Client: The target is a WXG100 family type VII secretion target from a Planctomycetaceae bacterium, possibly one domain of it. Its sequence is: MARHSGGIQSGVGRLKEAWDDLATRWGQTRDYWQDANARRFEDEELQKIADELERVLPVISRMSQVIAQAERELGDNQR

Client: The binder is an antibody Fv, with residues numbered straight along each chain. The starting sequences are: VH: EVKLLESGPGLVQPSQTLSLTCTVSGFSLSKYAVSWVRQPPGKGLEWIAAITPKGDTYYNSALKSRLSINRDTSKSQVFLKMNSLQTEDTAIYFCTRGRSRGQLDYWGPGTMVTVSS VL: DIQMTQSPPSLSASLGDKVTITCQASQDIEGYLAWYQQKPGKAPRQLIRYADLFKLGTPSRFSGSGSGRDFSFSISNVASEDIASYYCLQLDDPYTFGAGTKLEIK

A model of the two together, with the target as the first chain:
């Protein structure tokens, strides 16, 4: 399923949707799982994933734009 | 579990100095930033100051000349001072925890400060 | 300093409606924008981080979008518990709240 910059953008979109779905379902789980283990899992695992997504997504977005620009500049004569 | 609690004088007079304390538990001030945010009655939120895990301080530029933020990491306390109070400084003052890139993820209940003669 | 222009200042909606709130930054802030909900008499709570990522626990009827200077926040299928004020917050340099949007249910 990998493609040029378009495939990267689609993959980023699916990753965001998967995170958002997980975040919503975690909220539903926390409605009835409220002990120290649930708090620890949230703080030590899930929050770190959110932090890493926030760090990585800007980089991927900038890379996708750079690749798309390069493809436009190179592809005019070779397609 | 993460908690933040503000404490302060409630009522103060104009020209006096406001001193607020935020007592935190469930996290270390060496790992998370803390910000102060205020809200005048019936109005919006205004960020006013922050202190980072490394101890760096940041201030709202319009208020900077009157503000000082400090902390005592060993007591899990963050302090805000605001000089030269005016009636326009009447607000609820919140402290809040900063996460990655300053995300304000946990909030105290706020403490009301009324500046009135 | 970065200015945040939030609109509208107030909204009135019926149950089940979709509503949209916007924020515009005075300069490019990439995705460093969050959305907060504040119910009457309560402290704010974060719903959206980094423009369109959910805070843990955010209901799926909320969404964020945008990058650069123009950002949107939407509530689909508005419910009575959504009565609140909503604020954007830019996190790029240092922090600026939008003026807020008050949502009422008619």
């Amino acid at each position: 399923m990998a493609r040029h910059s378009g495939g990267i953008q689609s993959g980023v979109g699916r990753l965001k949707e998967a995170w958002d779905d997980l975040a919503t379902r975690w909220g539903q789980t926390r409605d009835y799982w409220q002990d120290a283990n649930a708090r620890r899992f949230e703080d030590e695992e899930l929050q770190k994933i959110a932090d890493e997504l926030e760090r990585v997504l800007p980089v991927i977005s900038r890379m996708s734009q750079v690749i798309a620009q390069a493809e436009r500049e190179l592809g005019d004569n070779q397609r | 579990e993460v908690k933040l609690l503000e404490s302060g004088p409630g009522l103060v007079q104009p020209s006096q100095t406001l001193s607020l304390t935020c007592t935190v538990s469930g996290f270390s001030l060496s790992k998370y930033a803390v910000s102060w945010v205020r809200q005048p009655p019936g109005k919006g939120l205004e960020w006013i100051a922050a202190i980072t895990p490394k101890g760096d301080t940041y201030y709202n530029s319009a208020l900077k000349s009157r503000l000082s933020i400090n902390r005592d990491t060993s007591k899990s306390q963050v302090f805000l001072k605001m000089n030269s109070l005016q009636t326009e400084d009447t607000a609820i003052y919140f402290c809040t925890r900063g996460r990655s890139r300053g995300q304000l993820d946990y909030w105290g209940p706020g403490t009301m400060v009324t500046v009135s003669s | 300093d970065i200015q945040m222009t939030q609109s509208p200042p107030s909204l009135s909606a019926s149950l089940g409606d979709k509503v949209t709130i916007t924020c515009q930054a005075s300069q490019d802030i990439e995705g460093y924008l969050a959305w907060y909900q504040q119910k009457p008499g309560k402290a704010p709570r974060q719903l959206i981080r980094y423009a369109d990522l959910f805070k843990l626990g955010t209901p799926s009827r909320f969404s964020g979008s945008g990058s650069g200077r123009d950002f949107s926040f939407s509530i689909s299928n508005v419910a009575s518990e959504d009565i609140a004020s909503y604020y954007c917050l830019q996190l790029d340099d240092p922090y600026t709240f939008g003026a807020g949007t008050k949502l009422e249910i008619k």

Client: Where does the antibody sit?

Consultant: On helices, along two stretches of the target: Lys16 to Gly27 and Glu42 to Arg62. The light chain does much of the work. L:Leu56 in CDR-L2 packs among target Trp19, Ala23, Trp26, Glu42, Leu46 and Gln47. Beside it, L:Leu53 packs on Lys16, Trp19 and Leu53 of the target, and L:Asp52 forms a salt bridge with target Lys16. L:Tyr50 packs on target Glu54, Leu57 and Pro58. L:Arg49 and H:Arg99 form salt bridges with the target's acidic residues, L:Arg49 with Asp51 and Glu54, H:Arg99 with Asp51. All structures and binding effects discussed here are computed predictions; none is a measurement.

Client: Take the first step, H:p.Tyr106Met in CDR-H3. What does it do?

Consultant: The mutation is predicted to be neutral, so the current lead stays as it is. H:Tyr106 only grazes target Glu42 and Asp43, and the methionine has no lasting contact with the target. Little is lost because, it seems, little was there. L:Arg49 also gains a hydrogen bond to target Gln47, without a visible benefit.

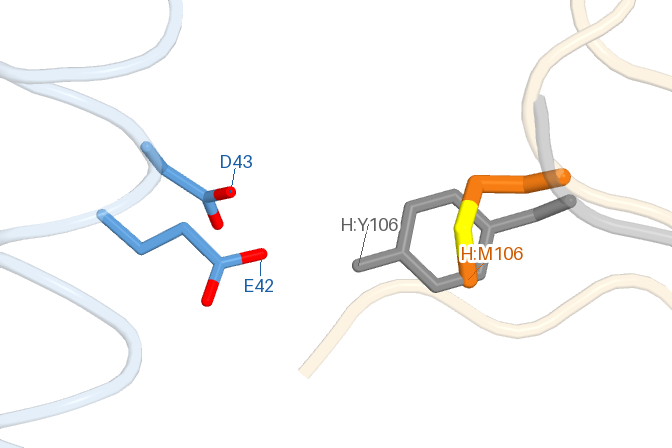
Close-up of H:p.Tyr106Met, with the old side chain in gray, the new one in orange and target Glu42 and Asp43 in blue. These views use one predicted model apiece and draw its polar contacts as dashes; only those that persist from model to model count as bonds in the text.

Client: Next, L:p.Glu30Tyr in CDR-L1 together with L:p.Asp52Lys in CDR-L2?

Consultant: The pair is predicted to weaken binding, and neither mutation is kept. In the current lead, L:Glu30 forms a salt bridge with target Arg62, and L:Asp52 does the same with target Lys16. Tyrosine gives up the first charge, and lysine reverses the second, probably setting two positive groups against each other. The new contacts can't be read reliably, and the step doesn't show which mutation costs more.

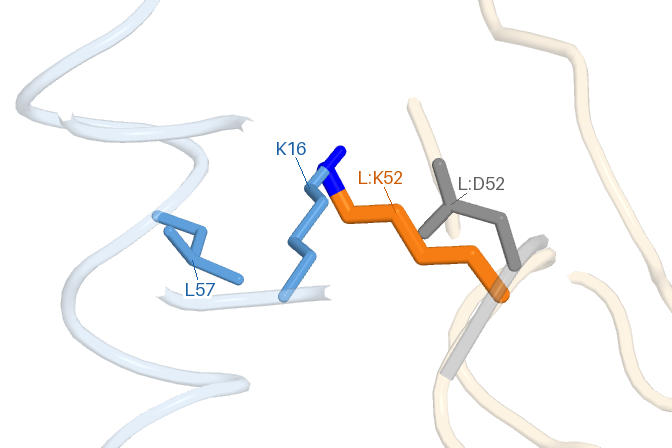
Close-up of L:p.Asp52Lys laid onto the earlier design's pose, with target Lys16 and Leu57 drawn.

Client: What about H:p.Arg99Ile in CDR-H3 with L:p.Phe54Leu in CDR-L2?

Consultant: Together they are predicted to be deleterious, so the current lead is unchanged. H:Arg99 has a salt bridge with target Asp51, which isoleucine, being uncharged, cannot form. L:Phe54 packs on target Asp20, while its backbone hydrogen-bonds to Trp19 and Asp20. The model of the variant is too uncertain to say what replaces these contacts, or how the blame divides.

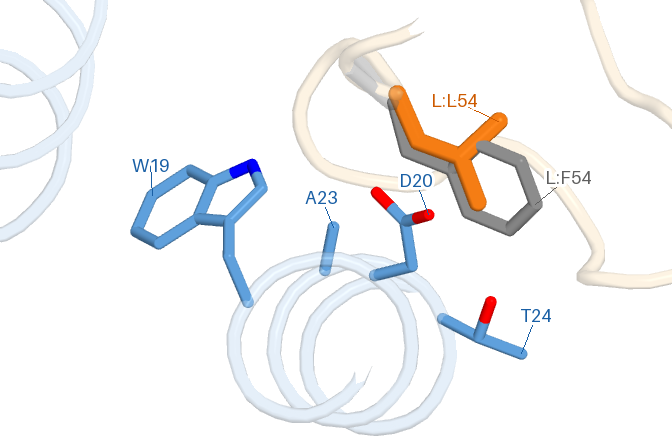
Close-up of L:p.Phe54Leu, with target Trp19, Asp20, Ala23 and Thr24 drawn.

Client: And two neighbours in CDR-L2, L:p.Leu53Ile and L:p.Phe54Met?

Consultant: This step is also predicted to weaken binding, and both positions keep their original residues. L:Leu53 packs on target Lys16, Trp19 and Leu53, next to the contacts of L:Phe54 with Trp19 and Asp20. Both replacements are still hydrophobic, so greasiness alone doesn't seem to be enough; side-chain shape may matter. With no dependable pose for the variant, that remains a guess, and the two effects can't be separated.

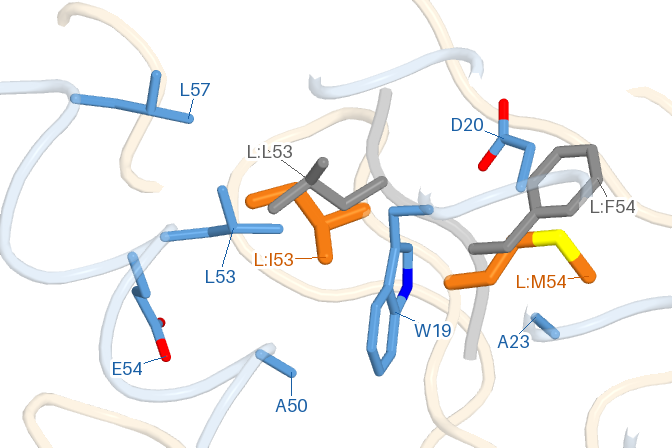
Close-up of L:p.Leu53Ile and L:p.Phe54Met, with target Trp19, Asp20, Ala23, Ala50, Leu53, Glu54 and Leu57 drawn.

Client: How does H:p.Ser100Asp in CDR-H3 fare?

Consultant: It is predicted to be neutral, and the current lead holds. H:Ser100 has only a marginal contact with target Glu54. The new aspartate forms a salt bridge with target Arg55, but H:Arg99 now lies near that same arginine, a like-charge clash, and L:Tyr50 no longer packs on target Glu54. The gain and the losses plausibly offset each other.

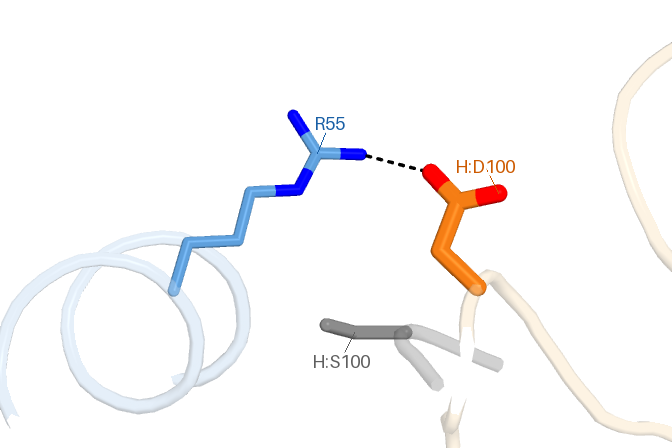
Close-up of H:p.Ser100Asp with the old binder laid onto the new pose and target Arg55 drawn.

Client: Consider L:p.Glu30Tyr again, now with L:p.Leu56Val in CDR-L2.

Consultant: The combination is predicted to weaken binding severely, so it is not carried forward. L:Glu30 again loses its charge opposite target Arg62. L:Leu56 is the residue surrounded by target Trp19, Ala23, Trp26, Glu42, Leu46 and Gln47, and valine is smaller, so it may fill that space less well. The variant's contacts are unclear, and neither mutation is tested alone.

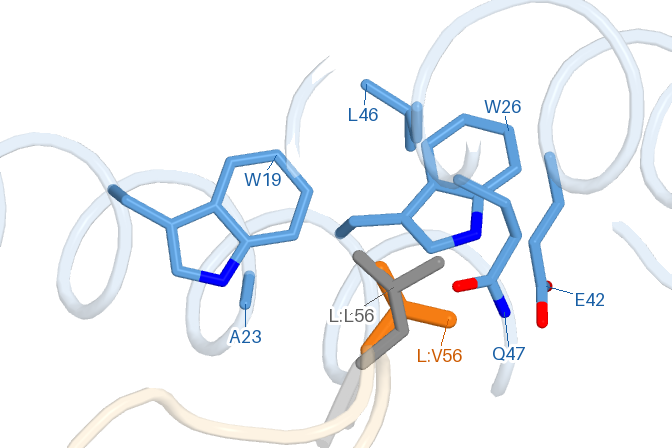
Close-up of L:p.Leu56Val, with target Trp19, Ala23, Trp26, Glu42, Leu46 and Gln47 drawn.

Client: What if L:p.Asp52Ser and L:p.Phe54Leu go in together?

Consultant: They are predicted to be neutral as a pair, and the current lead remains. L:Ser52 swaps the salt bridge with target Lys16 for a hydrogen bond to the same residue. L:Leu54 still packs on target Asp20 and keeps the backbone hydrogen bonds to Trp19 and Asp20. The preserved contacts fit the flat result. L:Arg49 also picks up a hydrogen bond to target Gln47.

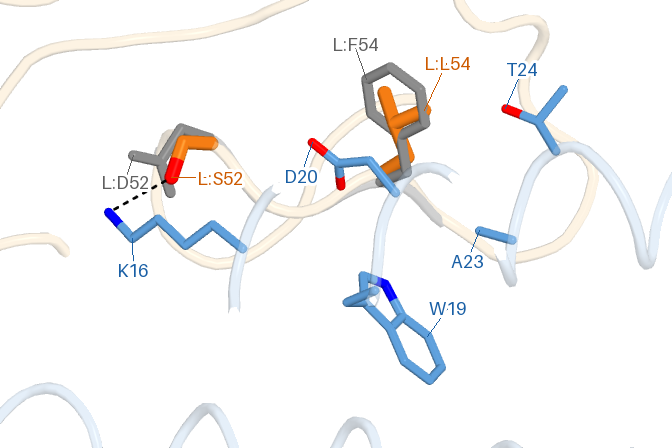
Close-up of L:p.Phe54Leu and L:p.Asp52Ser, with target Lys16, Trp19, Asp20, Ala23 and Thr24 drawn.

Client: Does L:p.Leu53Asp, on its own, change anything?

Consultant: Yes: it is predicted to weaken binding by a wide margin, and leucine stays. L:Leu53 packs on target Lys16, Trp19 and Leu53. Aspartate is smaller and charged, so it likely suits the hydrophobic part of that surface poorly, even with a lysine nearby. No reliable contacts can be assigned to it.

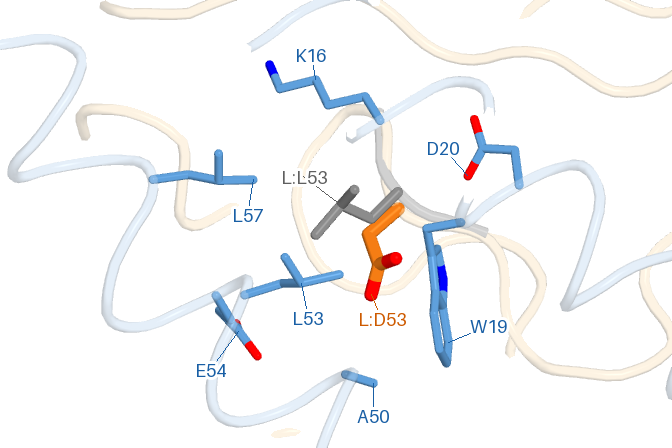
Close-up of L:p.Leu53Asp laid onto the earlier design's pose, with target Lys16, Trp19, Asp20, Ala50, Leu53, Glu54 and Leu57 drawn.

Client: And L:p.Leu53Phe at the same position?

Consultant: That mutation is predicted to be strongly deleterious too, so the current lead keeps L:Leu53. Phenylalanine is hydrophobic like leucine but bulkier and aromatic. The extra size may not fit between the light chain and target Lys16, Trp19 and Leu53, though the uncertain pose can't confirm this.

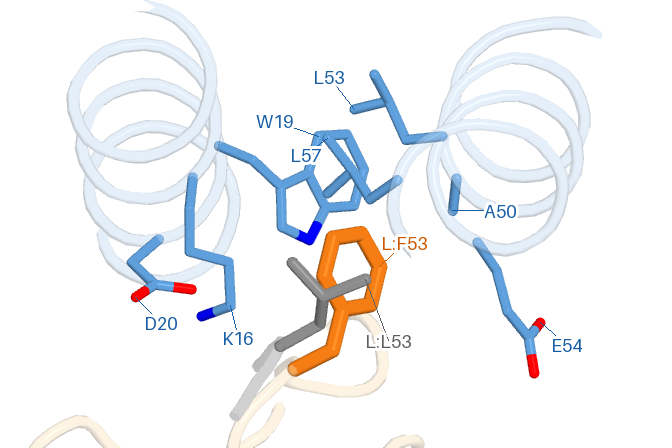
Close-up of L:p.Leu53Phe, with target Lys16, Trp19, Asp20, Ala50, Leu53, Glu54 and Leu57 drawn.

Client: Now L:p.Tyr32Asp in CDR-L1 alongside L:p.Asp52Ser?

Consultant: The predicted effect is neutral, and neither mutation enters the current lead. L:Tyr32 merely brushes target Pro58, and the aspartate makes no steady contact. L:Ser52 again hydrogen-bonds to target Lys16 in place of the salt bridge. Elsewhere, L:Tyr50 stops packing on target Glu54 and H:Arg101 comes near target Arg62, a like charge. Those changes look unfavourable, yet the overall prediction barely moves, and the contacts don't say why.

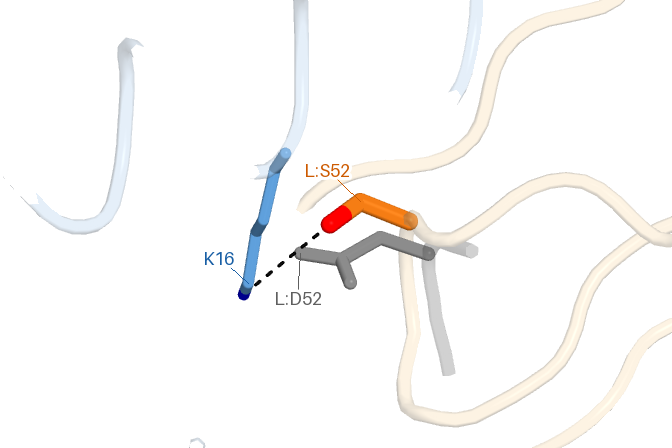
Close-up of L:p.Asp52Ser, with target Lys16 drawn.

Client: What does L:p.Leu91Tyr in CDR-L3 do?

Consultant: It is predicted to strengthen binding, and it becomes part of the current lead. L:Leu91 has no steady contact with the target. L:Tyr91 both packs on target Glu54 and hydrogen-bonds to it, something leucine's side chain cannot do. H:Gln103 loses its own hydrogen bond to Glu54, so the benefit probably comes from the tyrosine's added packing and polar contact outweighing that loss.

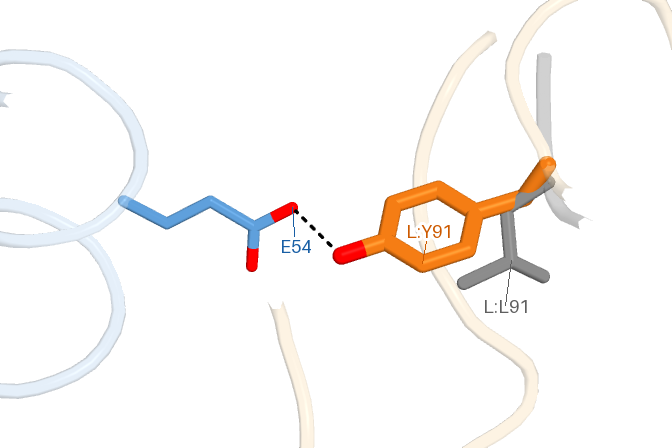
Close-up of L:p.Leu91Tyr, with target Glu54 drawn.

Client: With L:Tyr91 in place, how about L:p.Tyr50Arg and L:p.Phe54Tyr?

Consultant: Together they are predicted to weaken binding drastically, so both are dropped. L:Tyr50 packs on target Glu54, Leu57 and Pro58. Arginine could in principle attract the glutamate, but its charge is probably a poor match for the leucine and proline. L:Phe54 changes at the same time, losing or keeping its contacts in a way the unreliable pose can't show, so the damage can't be assigned to either one.

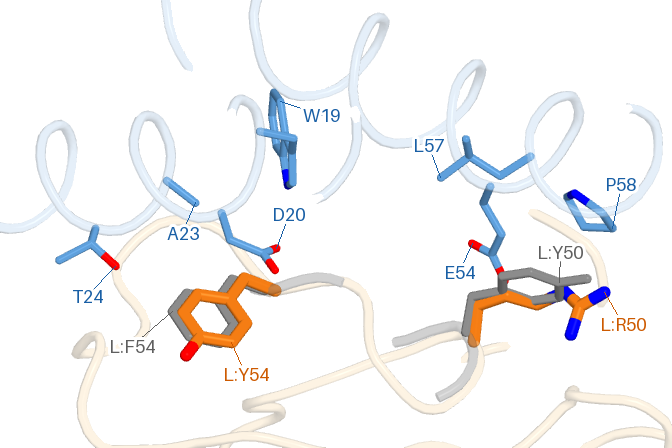
Close-up of L:p.Phe54Tyr and L:p.Tyr50Arg, with target Trp19, Asp20, Ala23, Thr24, Glu54, Leu57 and Pro58 drawn.

Client: And L:p.Tyr50Trp with L:p.Leu53Phe?

Consultant: This pair is predicted to be deleterious, and the current lead stands. L:Trp50 keeps the packing on target Glu54, Leu57 and Pro58. L:Phe53 packs on target Lys16, Trp19 and Leu57 as the leucine does, and adds Leu15. However, the antibody shifts: L:Asp52 loses its packing and salt bridge with target Lys16, and L:Phe54 loses its backbone hydrogen bond to Trp19. H:Tyr106 and L:Arg49 gain contacts with target Asp43 and Gln47. Bulkier side chains may be forcing the shift, but which one is unresolved.

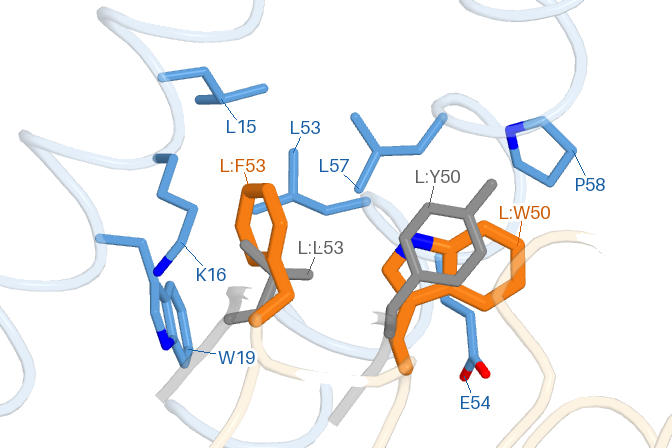
Close-up of L:p.Leu53Phe and L:p.Tyr50Trp, with target Leu15, Lys16, Trp19, Leu53, Glu54, Leu57 and Pro58 drawn.

Client: Then L:p.Phe54Lys alone?

Consultant: It is predicted to weaken binding, so L:Phe54 is retained. The lysine's backbone still hydrogen-bonds to target Trp19, but the contacts with Asp20 go. Nearby, L:Leu53 stops packing on target Lys16, and the backbone hydrogen bonds of L:Gly57 to Ala23 and L:Thr58 to Thr24 disappear. Exchanging an aromatic ring for a flexible charged chain seems to disturb this whole edge, and a new hydrogen bond from H:Tyr106 to target Asp43 doesn't make up for it.

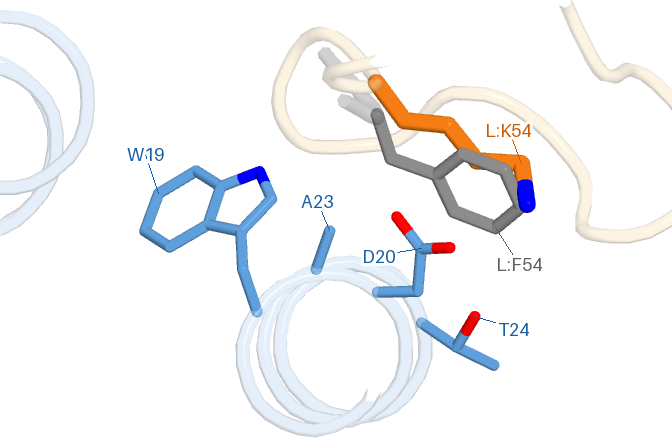
Close-up of L:p.Phe54Lys, with target Trp19, Asp20, Ala23 and Thr24 drawn.

Client: What about removing the side chain altogether with L:p.Tyr50Gly?

Consultant: That is predicted to be deleterious, and the tyrosine stays. Glycine leaves just a faint contact with target Glu54 where L:Tyr50 packs on Glu54, Leu57 and Pro58. H:Arg99, H:Gln103 and H:Tyr106 gain contacts with target Gln47, Glu54 and Glu42, but these apparently don't repay the lost aromatic packing.

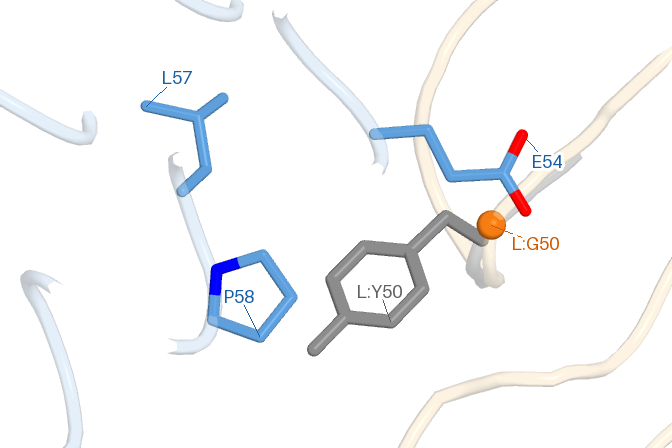
Close-up of L:p.Tyr50Gly, with target Glu54, Leu57 and Pro58 drawn.

Client: Is H:p.Arg99Ile different when tried by itself?

Consultant: On this lead it is predicted to be neutral, and the arginine is kept. The salt bridge with target Asp51 is lost, while H:Ile99 packs on target Asp43 and Gln47. H:Arg97 forms a salt bridge with Asp43 and H:Ser100 a hydrogen bond to Asp51, so neighbouring residues may be compensating for the missing charge.

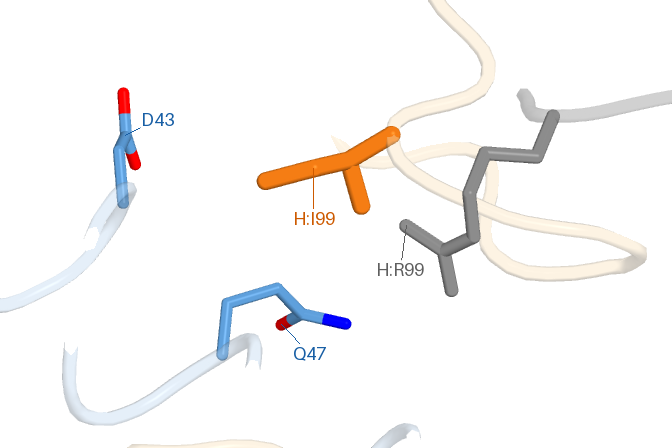
Close-up of H:p.Arg99Ile with the old binder laid onto the new pose and target Asp43 and Gln47 drawn.

Client: Next, L:p.Asp52Ser with L:p.Lys55Ser, both in CDR-L2?

Consultant: The pair is predicted to strengthen binding, and both mutations join the current lead. L:Ser52 hydrogen-bonds to target Lys16 instead of forming a salt bridge. L:Lys55 has slight contact with target Ala23 and Gln47, and L:Ser55 touches only Ala23. H:Arg99 now packs on target Gln47 and H:Gln103 hydrogen-bonds to Glu54, which may account for the gain, although L:Leu53 gives up its packing on Leu57. The two serines' shares are unknown.

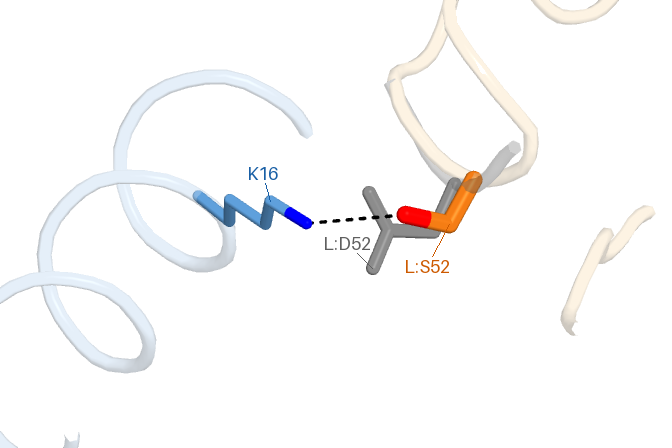
Close-up of L:p.Asp52Ser, with target Lys16 drawn.

Client: And from there, H:p.Gln103Thr with L:p.Phe54Ser?

Consultant: They are predicted to weaken binding, so neither is adopted. H:Thr103 hardly reaches target Glu54, where H:Gln103 has a hydrogen bond. L:Ser54 retains the contacts with target Trp19 and Asp20 and even adds a side-chain hydrogen bond to Asp20. H:Val2 and H:Tyr106 gain contacts too, while H:Arg99 loses its packing on Gln47. The shorter threonine could explain part of the loss, but the contact changes as a whole don't settle it.

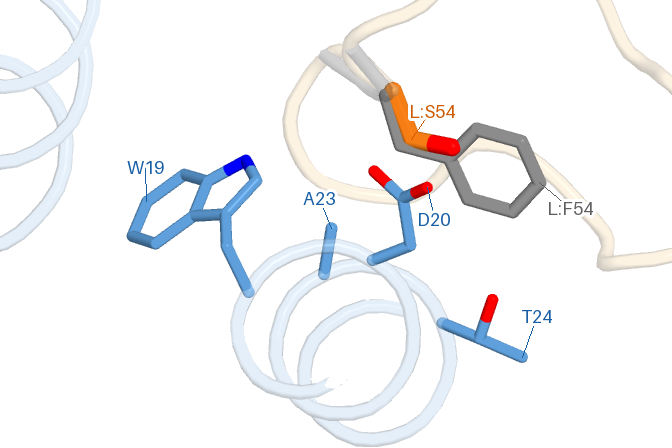
Close-up of L:p.Phe54Ser, with target Trp19, Asp20, Ala23 and Thr24 drawn.

Client: Which design is best overall?

Consultant: The lead carrying L:p.Leu91Tyr, L:p.Asp52Ser and L:p.Lys55Ser. Its predicted binding is far stronger than the starting design's, and its modelled interface is confident.

Consultant: The final sequences are: VH: EVKLLESGPGLVQPSQTLSLTCTVSGFSLSKYAVSWVRQPPGKGLEWIAAITPKGDTYYNSALKSRLSINRDTSKSQVFLKMNSLQTEDTAIYFCTRGRSRGQLDYWGPGTMVTVSS VL: DIQMTQSPPSLSASLGDKVTITCQASQDIEGYLAWYQQKPGKAPRQLIRYASLFSLGTPSRFSGSGSGRDFSFSISNVASEDIASYYCLQYDDPYTFGAGTKLEIK

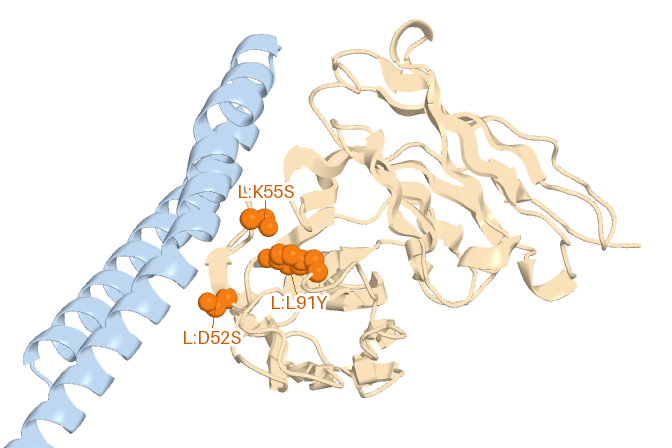
The whole final complex, with the target in pale blue, the binder in pale orange and the side chains that differ from the start as orange spheres.

Client: So what does this target want from a binder?

Consultant: The predictions favor a well-fitted hydrophobic core from CDR-L2, framed by polar contacts.

At L:53, keep leucine: aspartate and phenylalanine each do great harm alone, and isoleucine appears only in a losing pair. L:Leu56 has the broadest hydrophobic contact, so preserving its size looks wise, although valine is tested only alongside another mutation. At L:50, an aromatic tyrosine earns its place, since glycine alone weakens binding; arginine and tryptophan fail only in combinations.

At L:54, phenylalanine is the safest choice. Lysine alone is harmful, while leucine is tolerated in one pair and not in another. Methionine, tyrosine and serine all occur in losing pairs.

Facing target Glu54, a tyrosine at L:91 is the clearest single gain. Facing target Lys16, serine at L:52 is acceptable in every combination tried, so a salt bridge there isn't essential; a lysine is best avoided, though its own cost is not isolated.

CDR-H3 is more forgiving. It meets acidic Asp43, Asp51 and Glu54 with basic and hydrogen-bonding side chains, yet single changes at H:99, H:100 and H:106 are predicted to be neutral. The predictions therefore favor protecting the light-chain core first, then adding polar contacts around it, and testing paired mutations separately before crediting either.